# A nanobody against a cupin 2 barrel domain protein

The target is a cupin 2 barrel domain protein, a member of a family built on a small β-barrel.

Target sequence: MSYTKANYEDVDAVGGGLHFLRDELDCVELGFSVLEADPDWSGKPHDHAEQGHEEVYYLVSGEATLVVEDKELDLEPGDAVRVSPEDTRELRNGPEESTFVIAGAP

Starting nanobody: QVQLQESGGGLVQAGGSLRLSCAASGSIISSYINTWYRQAPGKQREWVATMFEGGSTEYASSVEGRFTLSRDNAKNTVYLQMNSLKPEDTAVYYCNLVHDWRQYWGQGTQVTVSS

Modelled complex:
């Protein structure tokens, strides 16, 4: 099979809106997820230092702030942020629903 | 591959307590997200609680203050302590883990709370 197609709406959400597509797409090298964040939702501070995962947060719609360590990054649709594995990140959604694509590797 | 086994369910009277365990086997390395879901007969599966990679927790309003998540990393096991149980807590409880952007599911453990 040279390709796999999936729709994130067919995947059970985790943590209030996070849809993990890695298994649905049979990815070997990539993580790929869609987050639908409710108005005023806040994610939890975390990192990926143990796993060594680099991640990119891409804002599709809505507005949010991504806090990386102690730096607050205000995001508009079309913004992308790469976060190194060791850096603590926390997503704080704005007053409207937001949609993110989050990709990572290895 | 990772396999999950829930245990600790059973029959308990209202006001009682149970502790559910979810043991992970296979190649799982520390940081993971644990979520518990439950499904009562004839109802849709509902979210109960999540413990995030950093150890912070969130609970559904229906269980907050009564249920507590914990983990034992040496045993690759997560726990759901359920106190002050009510008949409406009766359901099959499912453990979900997310590790390396992949989801793993247990087969469920029955909790029955008699009035």
């Amino acid at each position: 099979m040279s390709y796999t197609k999936a729709n994130y709406e067919d995947v059970d959400a985790v943590g209030g809106g996070l849809h993990f597509l890695r298994d649905e797409l049979d990815c070997v090298e990539l993580g790929f997820s869609v987050l639908e964040a409710d108005p005023d939702w806040s994610g939890k501070p975390h990192d990926h230092a143990e796993q060594g995962h680099e991640e990119v947060y891409y804002l599709v719609s809505g507005e949010a702030t991504l806090v990386v360590e102690d730096k607050e990054l205000d995001l508009e649709p079309g913004d992308a942020v790469r976060v190194s594995p060791e850096d603590t990140r926390e997503l704080r959604n704005g007053p409207e629903e937001s949609t993110f694509v989050i990709a990572g590797a290895p | 591959q990772v396999q999950l086994q829930e245990s600790g369910g059973g029959l308990v009277q209202a006001g009682g307590s149970l502790r559910l365990s979810c043991a992970a086997s296979g190649s799982i390395i520390s940081s993971y997200i644990n979520t518990w879901y439950r499904q009562a007969p004839g109802k849709q599966r509902e979210w109960v609680a999540t413990m995030f990679e950093g150890g912070s927790t969130e609970y559904a309003s229906s269980v907050e203050g009564r249920f507590t998540l914990s983990r034992d990393n040496a045993k690759n096991t997560v726990y759901l302590q359920m106190n002050s149980l009510k008949p409406e807590d009766t359901a099959v409880y499912y453990c979900n883990l997310v590790h390396d952007w992949r989801q793993y599911w247990g087969q469920g453990t029955q909790v029955t709370v008699s009035s």

The target's site combines strand residues (including F20, G31, E55 and G104), helical R22 and D23, and loops bearing D12 to G16, K44, E50 and H53. Numbering is sequential along each chain, with no antibody scheme applied.

All structures and outcomes here are computed, not measured. Each trial mutates the parent, the best design so far. Mutated positions belong to the binder, and the residues they contact to the target.

## W to E at position 101, R to S at position 102

In CDR3, W101 lies against F20, R22, G31, H53, G104 and their neighbors and hydrogen-bonds to E55. R102, although near the positive R22, forms a salt bridge with D23 and a hydrogen bond to the C27 backbone.

Next to the parent, the variant is predicted to bind far worse. No reliable pose emerges, plausibly because both a large ring and a salt bridge are gone.

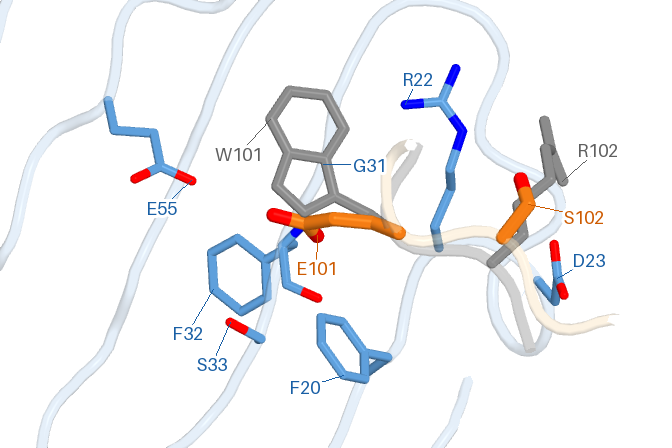
Mutations at 101 and 102 near F20, R22, D23 and E55, with old side chains gray, new ones orange and target residues blue. The close-ups each come from a single predicted structure, whose polar contacts are dashed; only those that persist from model to model count as bonds in the text.

## W to Y at position 101

A smaller ring replaces the tryptophan beside F20 and E55. The modelled complex is about equally stable, and the parent stays. Tyrosine gives up L30, A105 and P106 but keeps the central contacts and the E55 hydrogen bond, which may suffice.

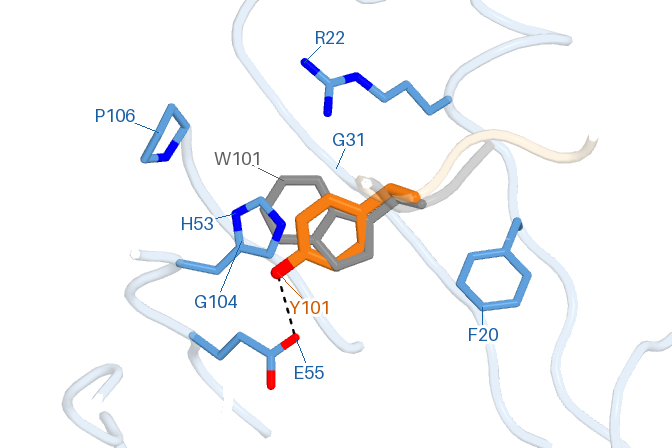
W to Y at position 101, with F20, R22, H53 and E55.

## F to Y at position 52, D to Q at position 100

F52, in CDR2, rests on G15 and K44. D100, in CDR3, hydrogen-bonds to H53 and, through its backbone, to R22.

The pair yields an equivalent predicted binder and is not kept. The G15 contact, the H53 bond and a salt bridge from binder E58 to K44 disappear, so these seem dispensable here.

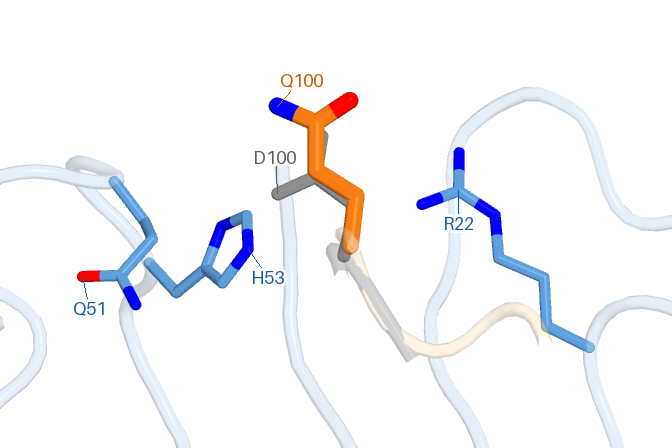
D to Q at position 100, with R22, Q51 and H53.

## E to P at position 53, W to F at position 101

The binder's E53, in CDR2, only grazes H46 and H48, while W101 bonds to E55. This variant is predicted to bind less favorably than the parent. Proline makes no lasting contact, and phenylalanine retains the central packing but cannot hydrogen-bond to E55. That loss, or proline's constraint on the loop, could be responsible.

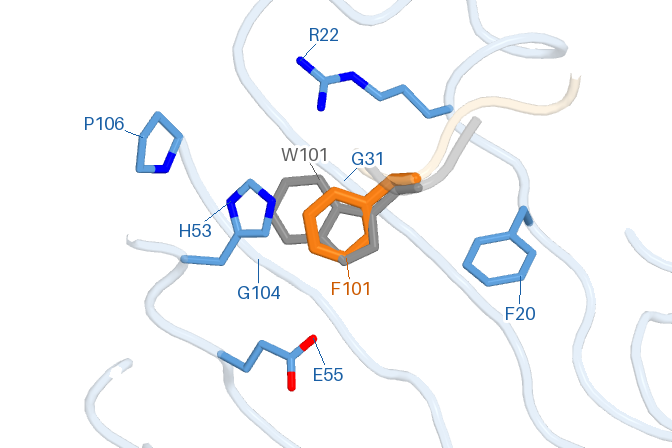
W to F at position 101, with F20, H53 and E55.

## F to W at position 52

A larger ring takes the place of F52, against G15 and K44. The predicted result is essentially no change in binding, and the parent stands. Tryptophan touches the same two residues.

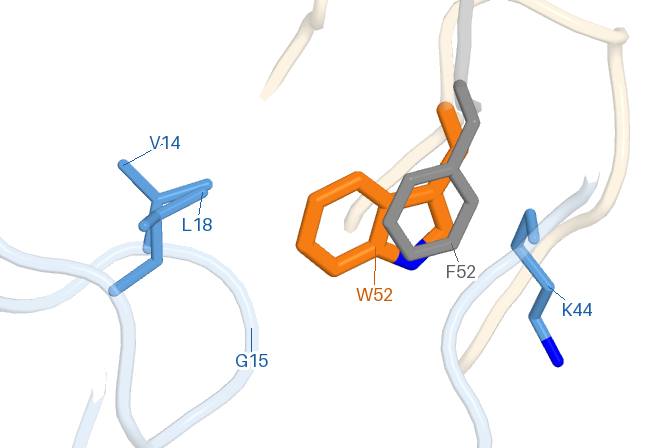
F to W at position 52, with V14, G15, L18 and K44.

## T to N at position 35, R to W at position 102

T35, in CDR1, brushes V14, and R102 pairs with D23. Predicted binding worsens sharply, leaving no dependable pose. Losing the salt bridge is the likelier cause, though the mutations are not tested separately.

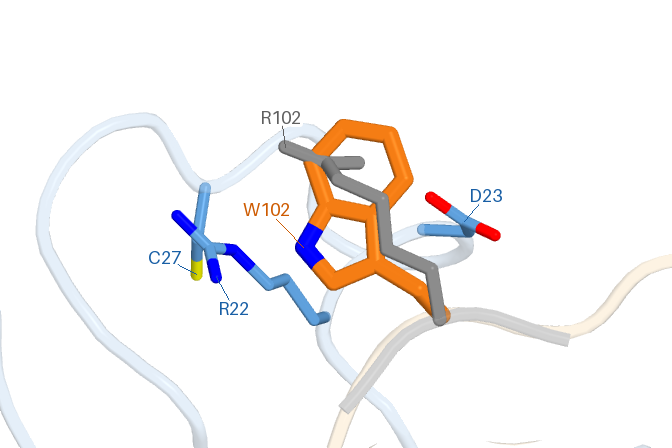
R to W at position 102, laid onto the earlier design's pose, with R22, D23 and C27.

## F to W at position 52, W to Y at position 101

Two mutations already tried singly now meet, replacing the rings against K44 and F20. The variant is predicted to bind better and becomes the parent. W52 keeps G15 and K44, and Y101 keeps the E55 bond. The contacts do not explain why two neutral changes help together.

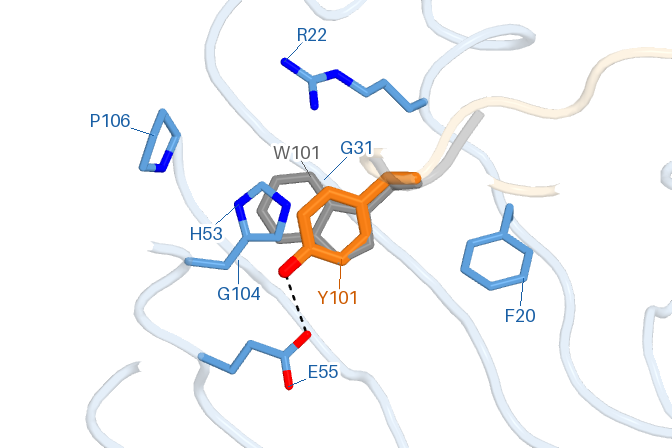
W to Y at position 101, with F20, G31, H53 and E55.

## S to T at position 30, S to Y at position 31

Both CDR1 serines hydrogen-bond to E50. After the mutations, the computed complex is about as stable, so the parent is retained. T30 loses steady contact while Y31 leans on E50 and Q51, perhaps trading hydrogen bonds for packing.

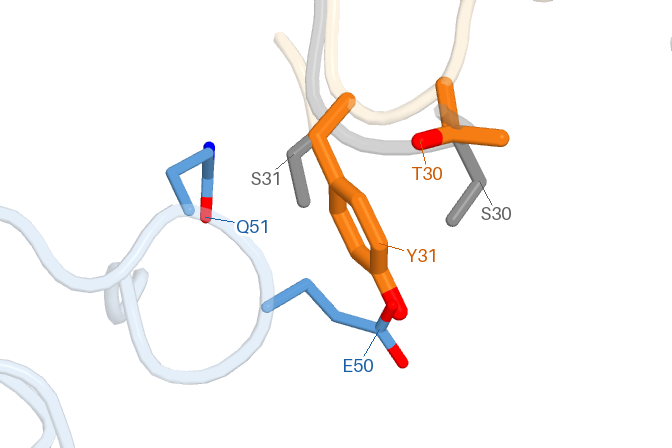
Mutations at 30 and 31, with E50 and Q51.

## Y to F at position 101, R to P at position 102

Y101 bonds to E55 and R102 to D23. Relative to the parent, the variant is a much poorer predicted binder, with no trustworthy pose. Neither new side chain can make those polar bonds, and proline may also distort CDR3.

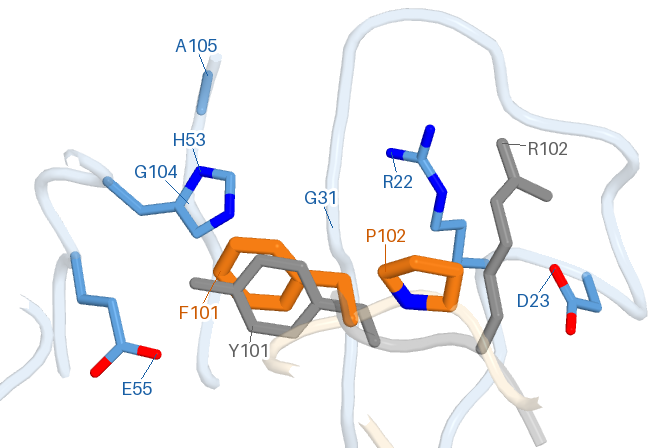
Mutations at 101 and 102, with R22, D23, H53 and E55.

## Y to T at position 101, R to Q at position 102

Polar, uncharged residues replace the ring on F20 and the arginine at D23. The variant is expected to bind far less favorably and finds no convincing pose. Threonine is probably too small to cover the strands, and glutamine cannot form a salt bridge.

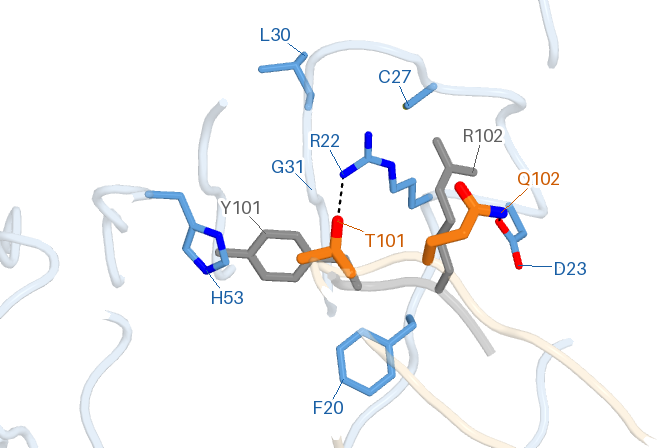
Mutations at 101 and 102, with F20, R22, D23 and C27.

## T to A at position 35, D to S at position 100

T35 lightly touches V14, and D100 bonds to R22 and H53. No real change in binding is predicted, and neither mutation is kept. A35 makes no steady contact. S100 loses H53 but preserves the R22 bond, which needs only the backbone.

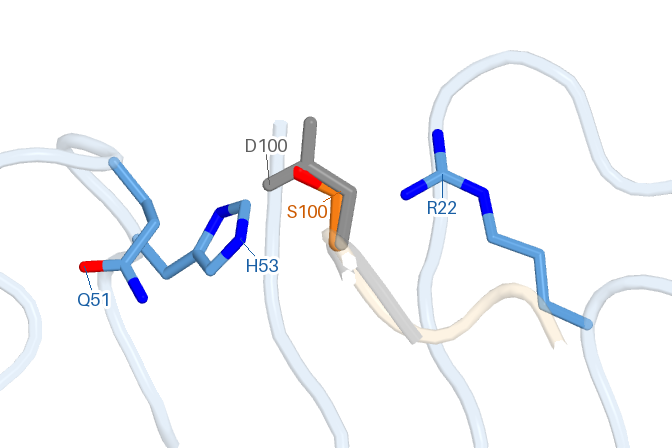
D to S at position 100, with R22, Q51 and H53.

## S to L at position 31, D to N at position 100

S31 hydrogen-bonds to E50, and D100 to R22 and H53. Predicted binding improves, and this variant becomes the parent.

L31 packs against E50, while N100 keeps both bonds and adds packing on H53. Binder Y37, W47 and T50 gain contacts along the target's A13 to G16 loop. Shedding a negative charge near the acidic E50 and E55 might help, but Q100 and S100 also shed it in variants that gained nothing. Neither mutation can take sole credit.

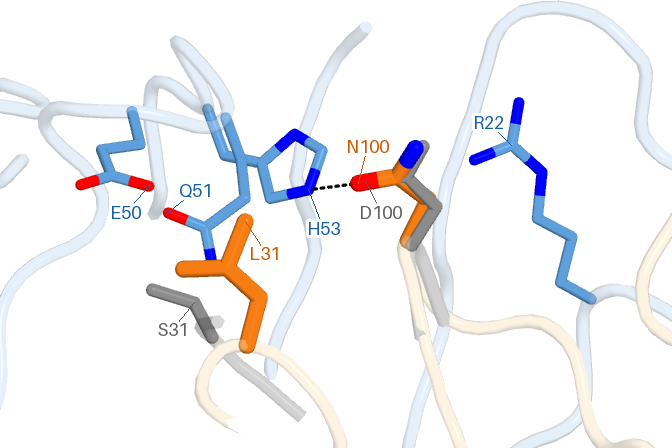
Mutations at 31 and 100, with R22, E50, Q51 and H53.

## Y to L at position 101

Leucine replaces the tyrosine that covers F20 and bonds to E55. The variant is predicted to bind far worse than the parent, and no credible pose remains. Hydrophobicity alone evidently cannot stand in for a flat ring with a hydrogen-bond donor.

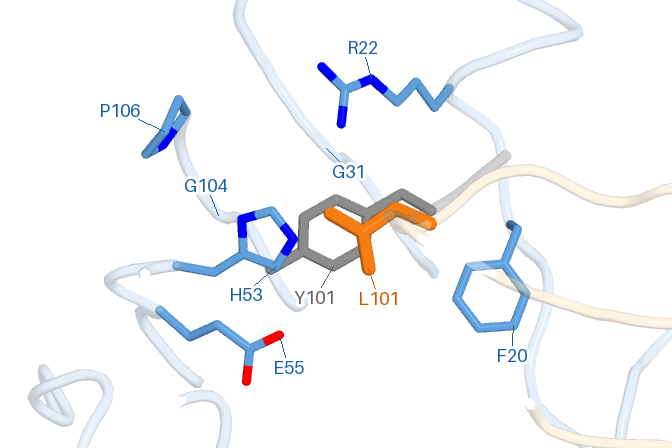
Y to L at position 101, with F20, G31, H53 and E55.

## L to R at position 31, Y to D at position 101

L31 rests on E50, and Y101 reaches H53, E55 and G104. The modelled complex is less stable. R31 keeps E50 and adds a bond to the D47 backbone, but D101 touches only F20, R22 and G31. The short, acidic replacement is the likelier culprit.

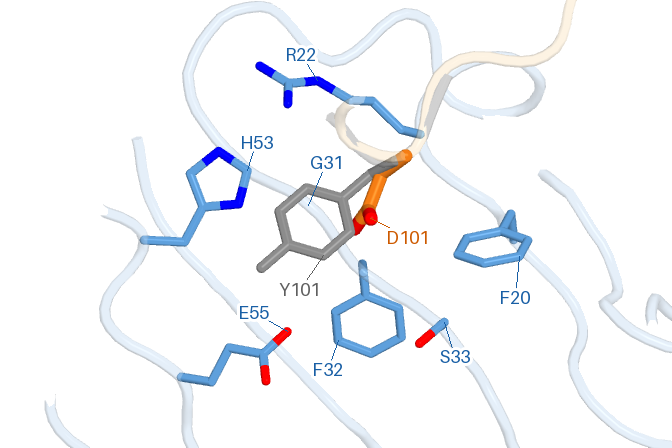
Y to D at position 101, with F20, R22, G31 and E55.

## Q to M at position 103

Q103, in CDR3, lies on F20, and its backbone bonds to D23. The mutation makes a better predicted binder, which becomes the parent. Methionine keeps the same contacts, so the gain may come from setting a nonpolar side chain against the phenyl ring.

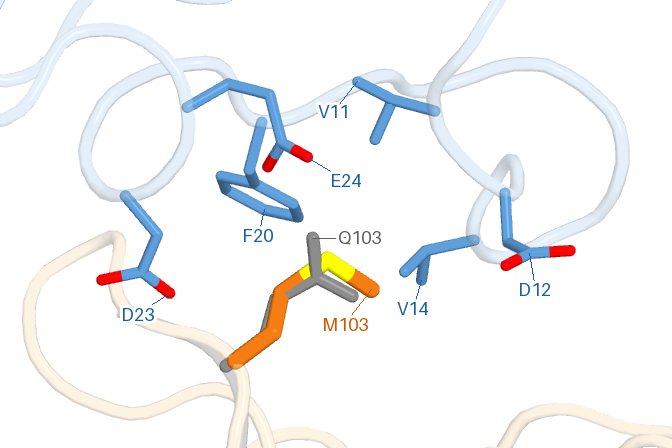
Q to M at position 103, with V14, F20 and D23.

## Y to E at position 101

Glutamate replaces the ring that packs on H53 and G104 and bonds to E55. The variant is predicted to bind less favorably than the parent. E101 bonds to the F32 backbone but loses H53 and G104 and brings a negative charge near E55, a likely penalty. Why it holds a pose when leucine does not is unclear from the contacts.

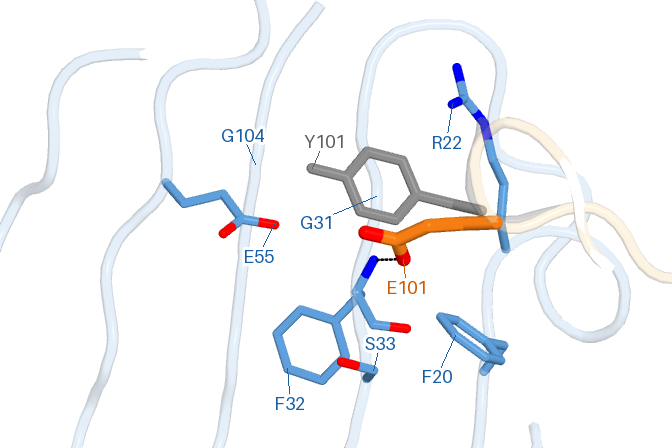
Y to E at position 101, with F20, F32 and E55.

## What the target wants

The best design carries L31, W52, N100, Y101 and M103. It is predicted to bind far better than the starting nanobody, with a confidently modelled interface.

Final sequence: QVQLQESGGGLVQAGGSLRLSCAASGSIISLYINTWYRQAPGKQREWVATMWEGGSTEYASSVEGRFTLSRDNAKNTVYLQMNSLKPEDTAVYYCNLVHNYRMYWGQGTQVTVSS

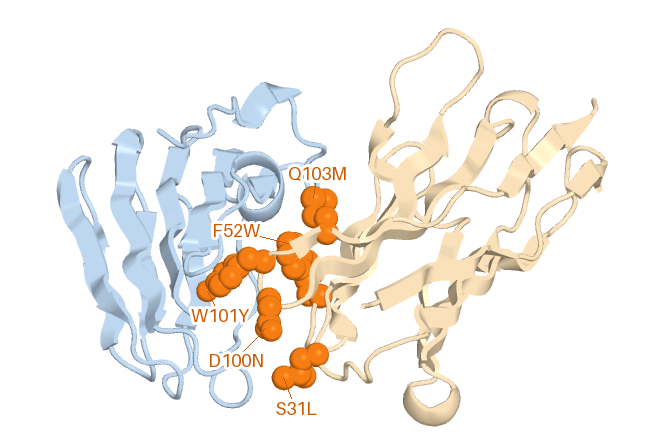
The final complex, with the target pale blue, the binder pale orange and side chains that differ from the start as orange spheres.

The predictions favor an interface centered on CDR3. Binder position 101 needs an aromatic ring that can donate a hydrogen bond to target E55, either tyrosine or tryptophan. Position 102 appears to need arginine facing D23: every variant lacking it loses its pose, although each also carries a second mutation. At 103, nonpolar methionine is preferred to glutamine against F20.

The margins are more tolerant. The predictions favor W52, beside target G15 and K44, when paired with Y101, and they favor L31 together with N100. The main things to avoid are aliphatic or acidic residues at 101 and giving up the arginine at 102.